# Reshaping a nanobody against a Sel1 repeat protein

The target is a Sel1 repeat-containing protein from Chromatiales, possibly a single domain of it: MDLTHWADIGEPMAQGELGLMLLQAGQPERAIHWLEQAAKREDPDAMHWLGRCYICGEGVEADESLGLSWITRAAARGHLISQRQVAELGV

The binder starts as this nanobody (VHH): QVQLVQSGGGLVQAGGSLRLSCAASVRISSNSKMGWYRQAPGKQRELVADIISEVLPDYADSGKGRFTISRDNAKNTVYLQMNRLKPEDTAVYYCHAFIPGRPNGNAWGQGTQVTVSS

The site is mostly helical. Its helices carry target residues such as His48, Arg52, Ile55, Cys56, Gln85 and Leu89, and its loops include Gly26, Gly57 and Glu58. Numbering runs sequentially along each chain and follows no antibody scheme.

Every structure here, and every gain or loss in binding, is a computational estimate. Each trial changes the binder and is compared with the best design so far. At first that is the starting nanobody, which cannot be placed on the target with confidence.

## The CDR2 loop

Trial 1. Could I52V with L56I give the binder a tighter predicted hold on the target?

Result: No, a looser hold is predicted. Both CDR2 changes keep hydrophobic side chains, shortening one and moving the branch of the other. Neither design has a reliable placement, so contacts cannot explain the difference.

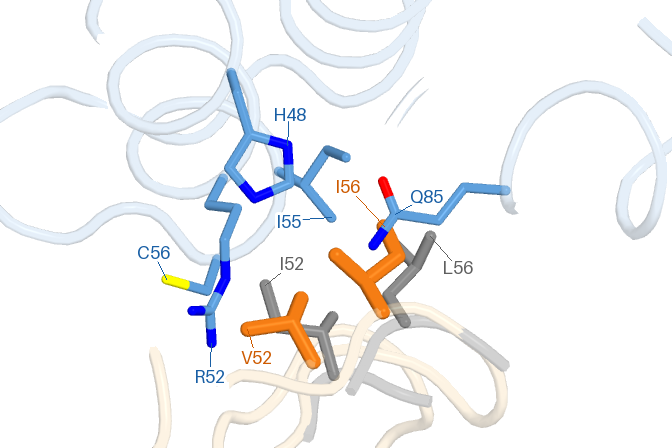
I52V and L56I near target His48, Arg52, Ile55, Cys56 and Gln85, with old side chains gray, new ones orange and target residues blue. Dashes in these pictures mark polar contacts in a single prediction; a bond that most other predictions lack is treated as absent in the text.

Trial 2. With I51F and V55D, is modelled binding tightened or loosened?

Result: Loosened, by the look of the model. The pair adds an aromatic ring and replaces a hydrophobic side chain with an acid. The docking stays uncertain, and neither change can be singled out.

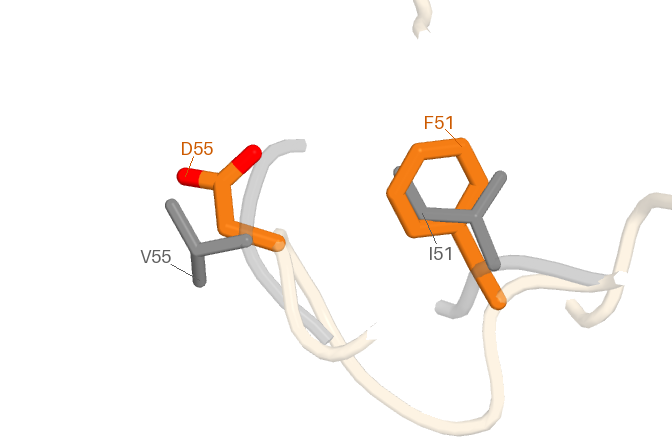
I51F and V55D, with the old binder laid onto the new pose and no target residue close enough to draw.

Trial 3. Tighter or looser predicted binding after L56N?

Result: Looser, as predicted by the model. A polar amide replaces the binder's hydrophobic Leu56, with no trustworthy contacts to interpret.

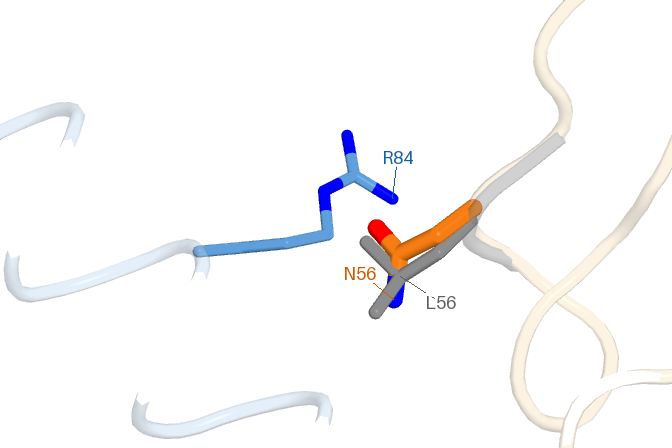
L56N near target Arg84, with the old binder laid onto the new pose.

Trial 4. Could V55L strengthen the modelled hold?

Result: No, the modelled hold weakens. Leucine is as oily as valine and a little longer, but the binder's position remains unresolved.

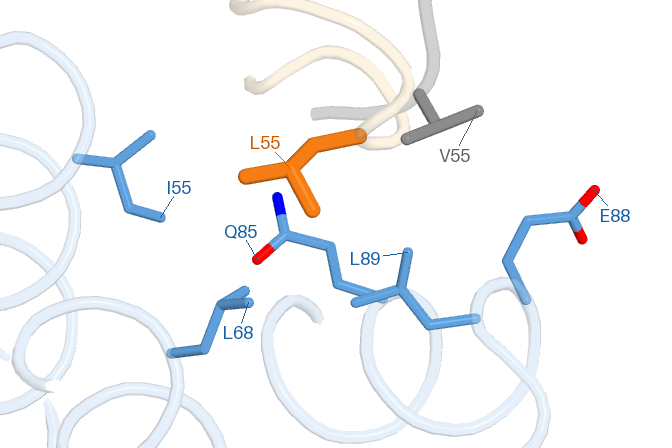
V55L near target Ile55, Leu68, Gln85, Glu88 and Leu89.

Trial 5. With L56P, is binding expected to tighten or loosen?

Result: It is expected to loosen. Proline restricts the backbone and removes its amide hydrogen, though without a settled complex the cause is unknown.

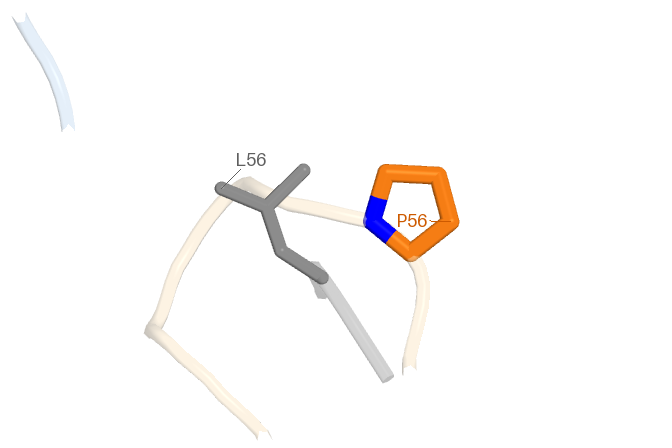
L56P, with the old binder laid onto the new pose and no target residue near enough to show.

Trial 6. Tighter or looser computed binding after D50S?

Result: Looser in the computation. Serine removes a negative charge from CDR2, and again there is no dependable docking. The starting sequence remains the best design so far.

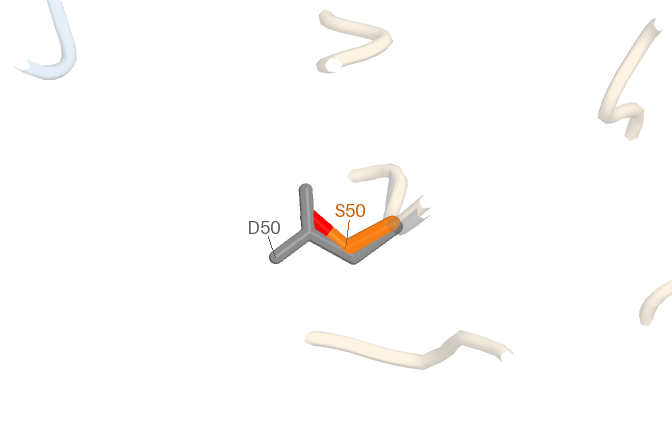
D50S, with the old binder laid onto the new pose and no target residue within drawing range.

Trial 7. Could D58E give a tighter predicted hold?

Result: Yes, a tighter hold is predicted, and the change is kept. The binder now has a credible placement, in which its Glu58 hydrogen-bonds to target His48 and lies against His48, Trp49 and Arg52. An acid suits this patch of hydrogen-bond donors and positive charge, and the extra carbon may help it reach them in this version of the loop.

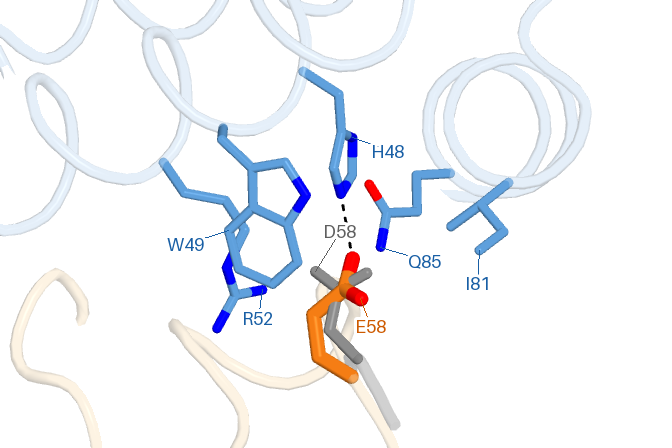
D58E beside target His48, Trp49, Arg52, Ile81 and Gln85.

Trial 8. With D50Y, is modelled binding tightened or loosened?

Result: Greatly loosened, going by the model. In the best design so far, binder Asp50 forms a salt bridge with target Arg52. With tyrosine, the complex can no longer be modelled reliably. Lost charge, added bulk or both may be responsible.

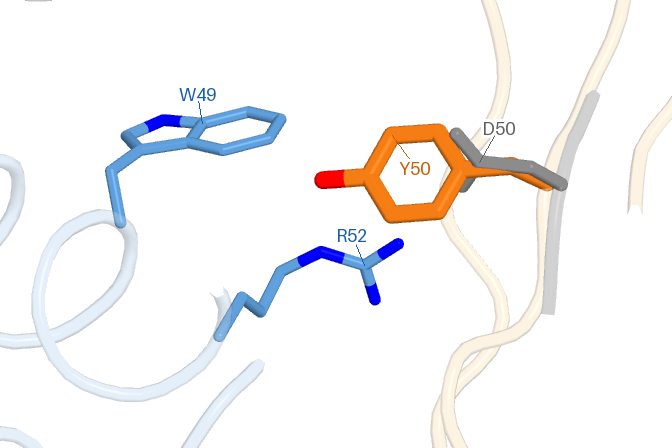
D50Y near target Trp49 and Arg52, with the variant laid onto the earlier design's pose.

## CDR1 and CDR2 at the target's helices

Trial 9. Tighter or looser predicted binding after N31S?

Result: The prediction is looser. Asn31, in the binder's CDR1, hydrogen-bonds to the backbone of target Ile55 and rests against Ile55 and Glu64. Serine loses that bond and only grazes Ile55, Cys56 and Glu64. It is polar too, but probably too short.

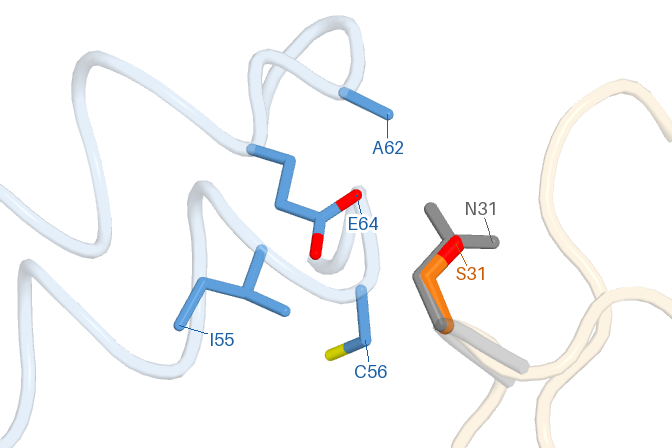
N31S beside target Ile55, Cys56, Ala62 and Glu64.

Trial 10. Could I52L tighten the computed hold?

Result: No, the computed hold is far looser. Binder Ile52 nestles against target Arg52 and Cys56, whereas the leucine variant has no reliable placement. The two side chains are the same size and differ in branching, which suggests that shape matters here.

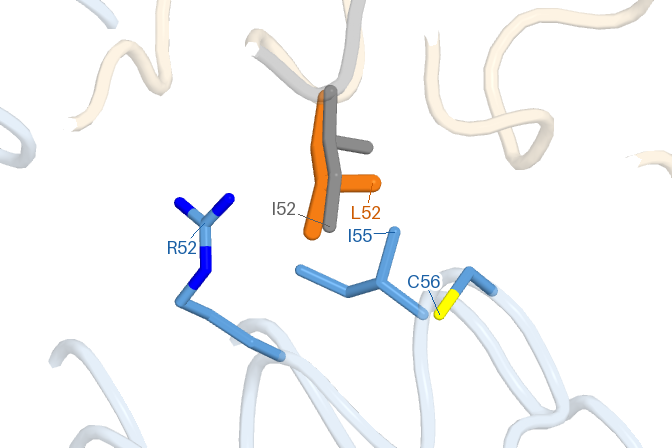
I52L beside target Arg52, Ile55 and Cys56.

Trial 11. With P57A, is modelled binding tightened or loosened?

Result: Greatly tightened, by the look of the model, and Ala57 is carried forward. This CDR2 residue makes a hydrogen bond from its backbone to target Gln85 both before and after, so the contacts do not explain the gain. Removing the proline ring may let the loop settle more comfortably.

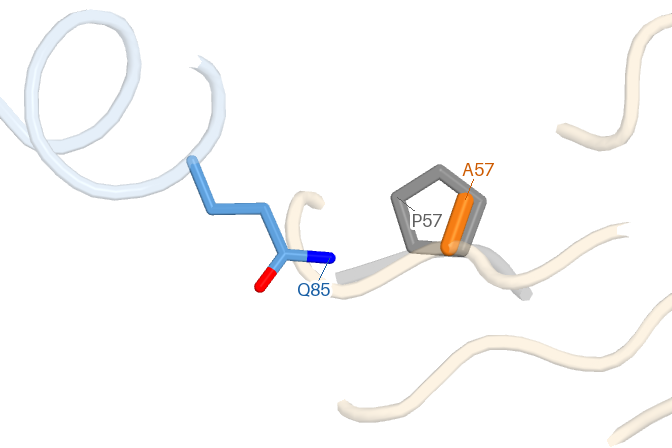
P57A beside target Gln85.

## CDR3 and CDR2 across the site

Trial 12. Tighter or looser predicted binding after P100S with N106Y?

Result: The prediction is tighter, and both CDR3 changes are kept. Binder Pro100 simply leans on target Cys56, while Ser100 retains that contact and adds a hydrogen bond to the Cys56 backbone. Binder Asn106 has no lasting contact, while the longer Tyr106 reaches target Glu58, lying against it and hydrogen-bonding to it. Either new hydroxyl could contribute, and this trial cannot separate them.

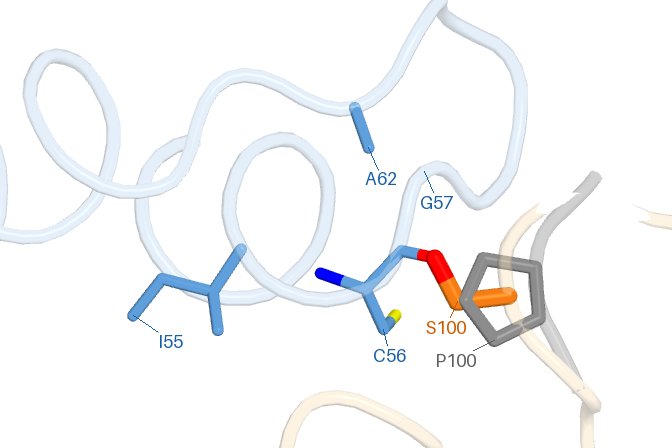
P100S beside target Ile55, Cys56, Gly57 and Ala62.

Trial 13. Could E58D with F98S give a tighter modelled hold?

Result: No, the modelled hold is much looser. Beforehand, binder Glu58 has its contacts with target His48 and Trp49 and, by now, a salt bridge with Arg52. Binder Phe98, in CDR3, covers target Cys56, Gly57 and Glu58. Shortening the acid and removing the ring together leave the docking uncertain, and this trial alone cannot divide the blame.

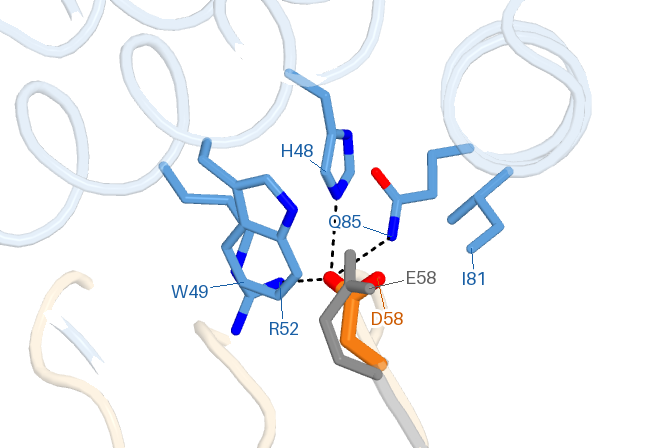
E58D beside target His48, Trp49, Arg52, Ile81 and Gln85.

Trial 14. With D50E and V55S, is binding expected to tighten or loosen?

Result: It is expected to loosen sharply. Binder Glu50 preserves the salt bridge with target Arg52. Binder Val55 sits against target Glu88 and Leu89, but Ser55 only brushes Leu89.

The interface also shifts elsewhere. Binder Asn31 loses its hydrogen bond and its contacts with target Ile55 and Glu64, while binder Ile52 picks up Ile55. Binder Lys33 meets target Cys56 and comes close to Arg52, a like charge. Lost hydrophobic contact and this repulsion are plausible costs, but neither change is isolated.

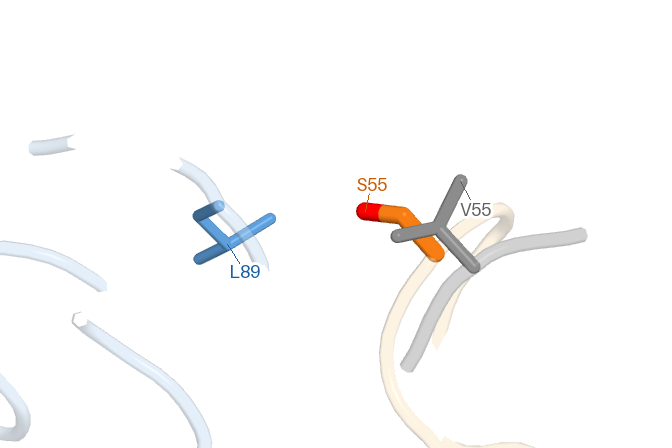
V55S near target Leu89, with the old binder laid onto the new pose.

Trial 15. Tighter or looser computed binding after L56Y with S100L?

Result: Far looser in the computation. Binder Leu56 touches target Gln85 and hydrogen-bonds through its backbone to Arg52, while binder Ser100 bonds to the backbone of target Cys56. The variant cannot be docked with confidence. Tyrosine may crowd the helices, and leucine has no hydroxyl to offer, so either change could hurt.

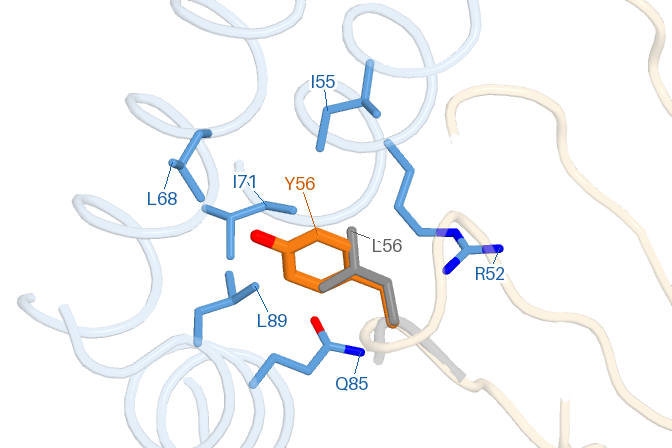
L56Y near target Arg52, Ile55, Leu68, Ile71, Gln85 and Leu89, with the variant laid onto the earlier design's pose.

Trial 16. Could I52V on its own tighten the predicted hold?

Result: No, the predicted hold loosens. Valine gives up isoleucine's contacts with target Arg52 and Cys56 and touches Ile55 instead. Together with the leucine result, this suggests that the position needs both the length and the branching of isoleucine.

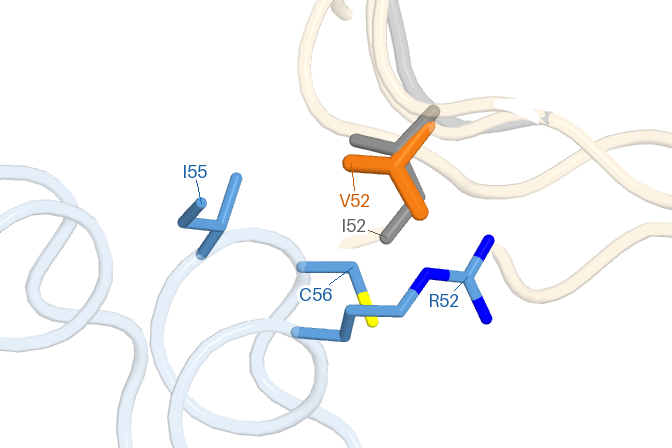
I52V beside target Arg52, Ile55 and Cys56.

Trial 17. With F98Y, is modelled binding tightened or loosened?

Result: Loosened, according to the model. Tyrosine keeps the ring's contacts with target Cys56, Gly57 and Glu58 and even adds a hydrogen bond to the Gly57 backbone. The contacts do not account for the loss. Perhaps the new bond fails to repay the cost of stripping water from the hydroxyl.

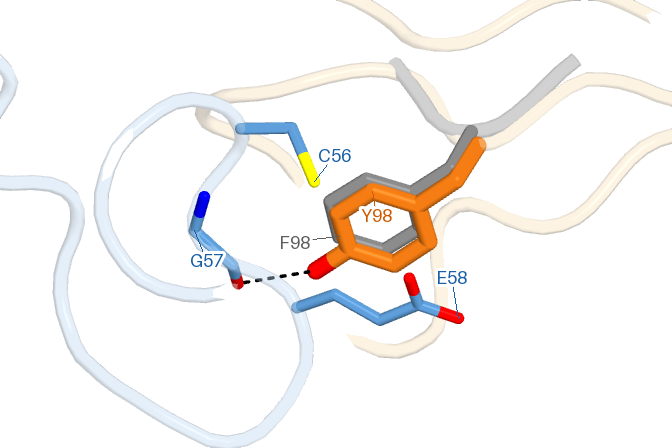
F98Y beside target Cys56, Gly57 and Glu58.

Trial 18. Tighter or looser predicted binding after E58D alone?

Result: The prediction is tighter, and Asp58 is kept. The binder's shorter acid lets go of target Trp49, retains the hydrogen bond to His48 and the salt bridge with Arg52, and gains a hydrogen bond to Gln85.

This reverses the change of trial 7. The preferred length evidently depends on the rest of the binder, perhaps on the neighboring Ala57. It also implicates F98S, alone or in combination, in the loss in trial 13.

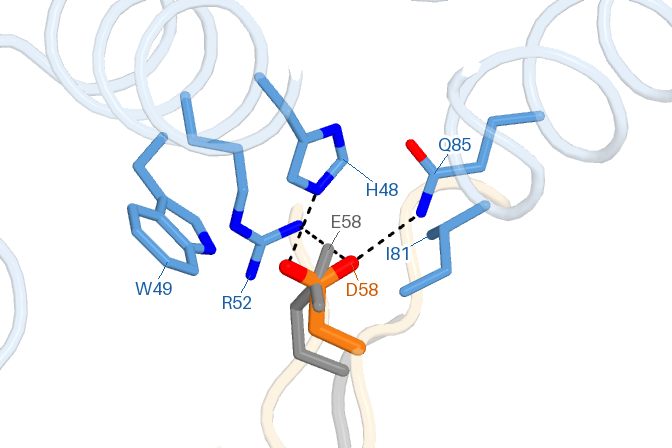
E58D among target His48, Trp49, Arg52, Ile81 and Gln85.

Trial 19. Could Y106I give a tighter computed hold?

Result: No, the computed hold is looser. Binder Tyr106 lies across target Gly26, Pro28 and Glu58 and hydrogen-bonds to Glu58, while isoleucine makes no persistent contact. Binder Asn104 gains a hydrogen bond to the target's Gly57 backbone, apparently too little to compensate. Since asparagine at 106 also fails to engage, tyrosine's reach and hydroxyl probably both matter.

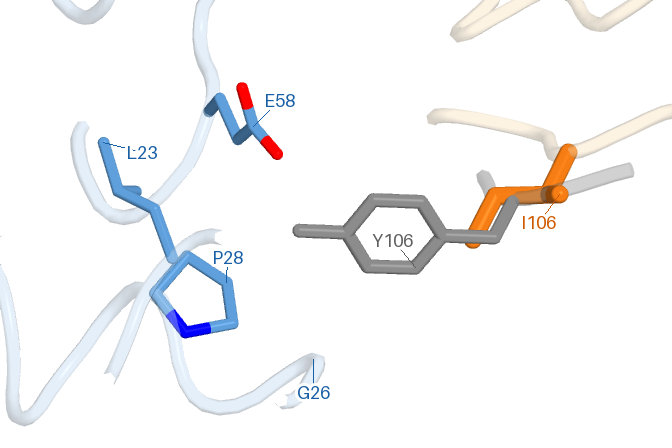
Y106I near target Leu23, Gly26, Pro28 and Glu58.

## The assembled interface

The best design overall comes from trial 18: QVQLVQSGGGLVQAGGSLRLSCAASVRISSNSKMGWYRQAPGKQRELVADIISEVLADYADSGKGRFTISRDNAKNTVYLQMNRLKPEDTAVYYCHAFISGRPNGYAWGQGTQVTVSS

It differs from the start by P57A, P100S and N106Y, with position 58 back at aspartate. Its predicted binding is far better than the starting nanobody's, and its interface is modelled with confidence. Two positions never changed in the trials also take part: binder Lys33 forms a salt bridge with target Glu58, and framework Leu47 touches target Gln24.

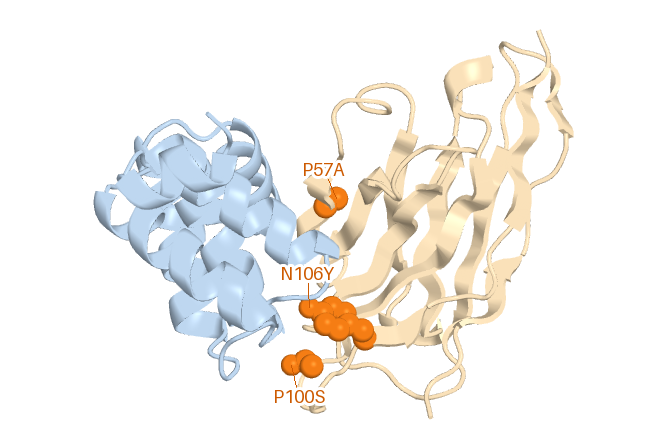
The whole final complex, with the target pale blue, the binder pale orange and side chains that differ from the start as orange spheres.

## What this target wants from a binder

Around target Arg52 and His48, the predictions favor acids at binder positions 50 and 58, with aspartate at both in the final setting. Elsewhere in CDR2 they favor hydrophobic side chains of particular shapes: Ile52 against target Arg52 and Cys56, Val55 against Glu88 and Leu89, and Leu56 beside Gln85. Alanine is strongly preferred to proline at 57.

Along the target's stretch from Ile55 to Glu58, they favor well-placed hydrogen-bond donors at binder Asn31, Ser100 and Tyr106, together with the plain aromatic ring of Phe98. The case for Ser100 rests only on paired changes.

The predictions argue against removing the charge at 50, reshaping Ile52, shortening Asn31, adding a hydroxyl to Phe98 or trading Tyr106 for isoleucine. A chemically similar replacement or an extra hydrogen bond does not guarantee better modelled binding, and a preference at one position can reverse once other positions change.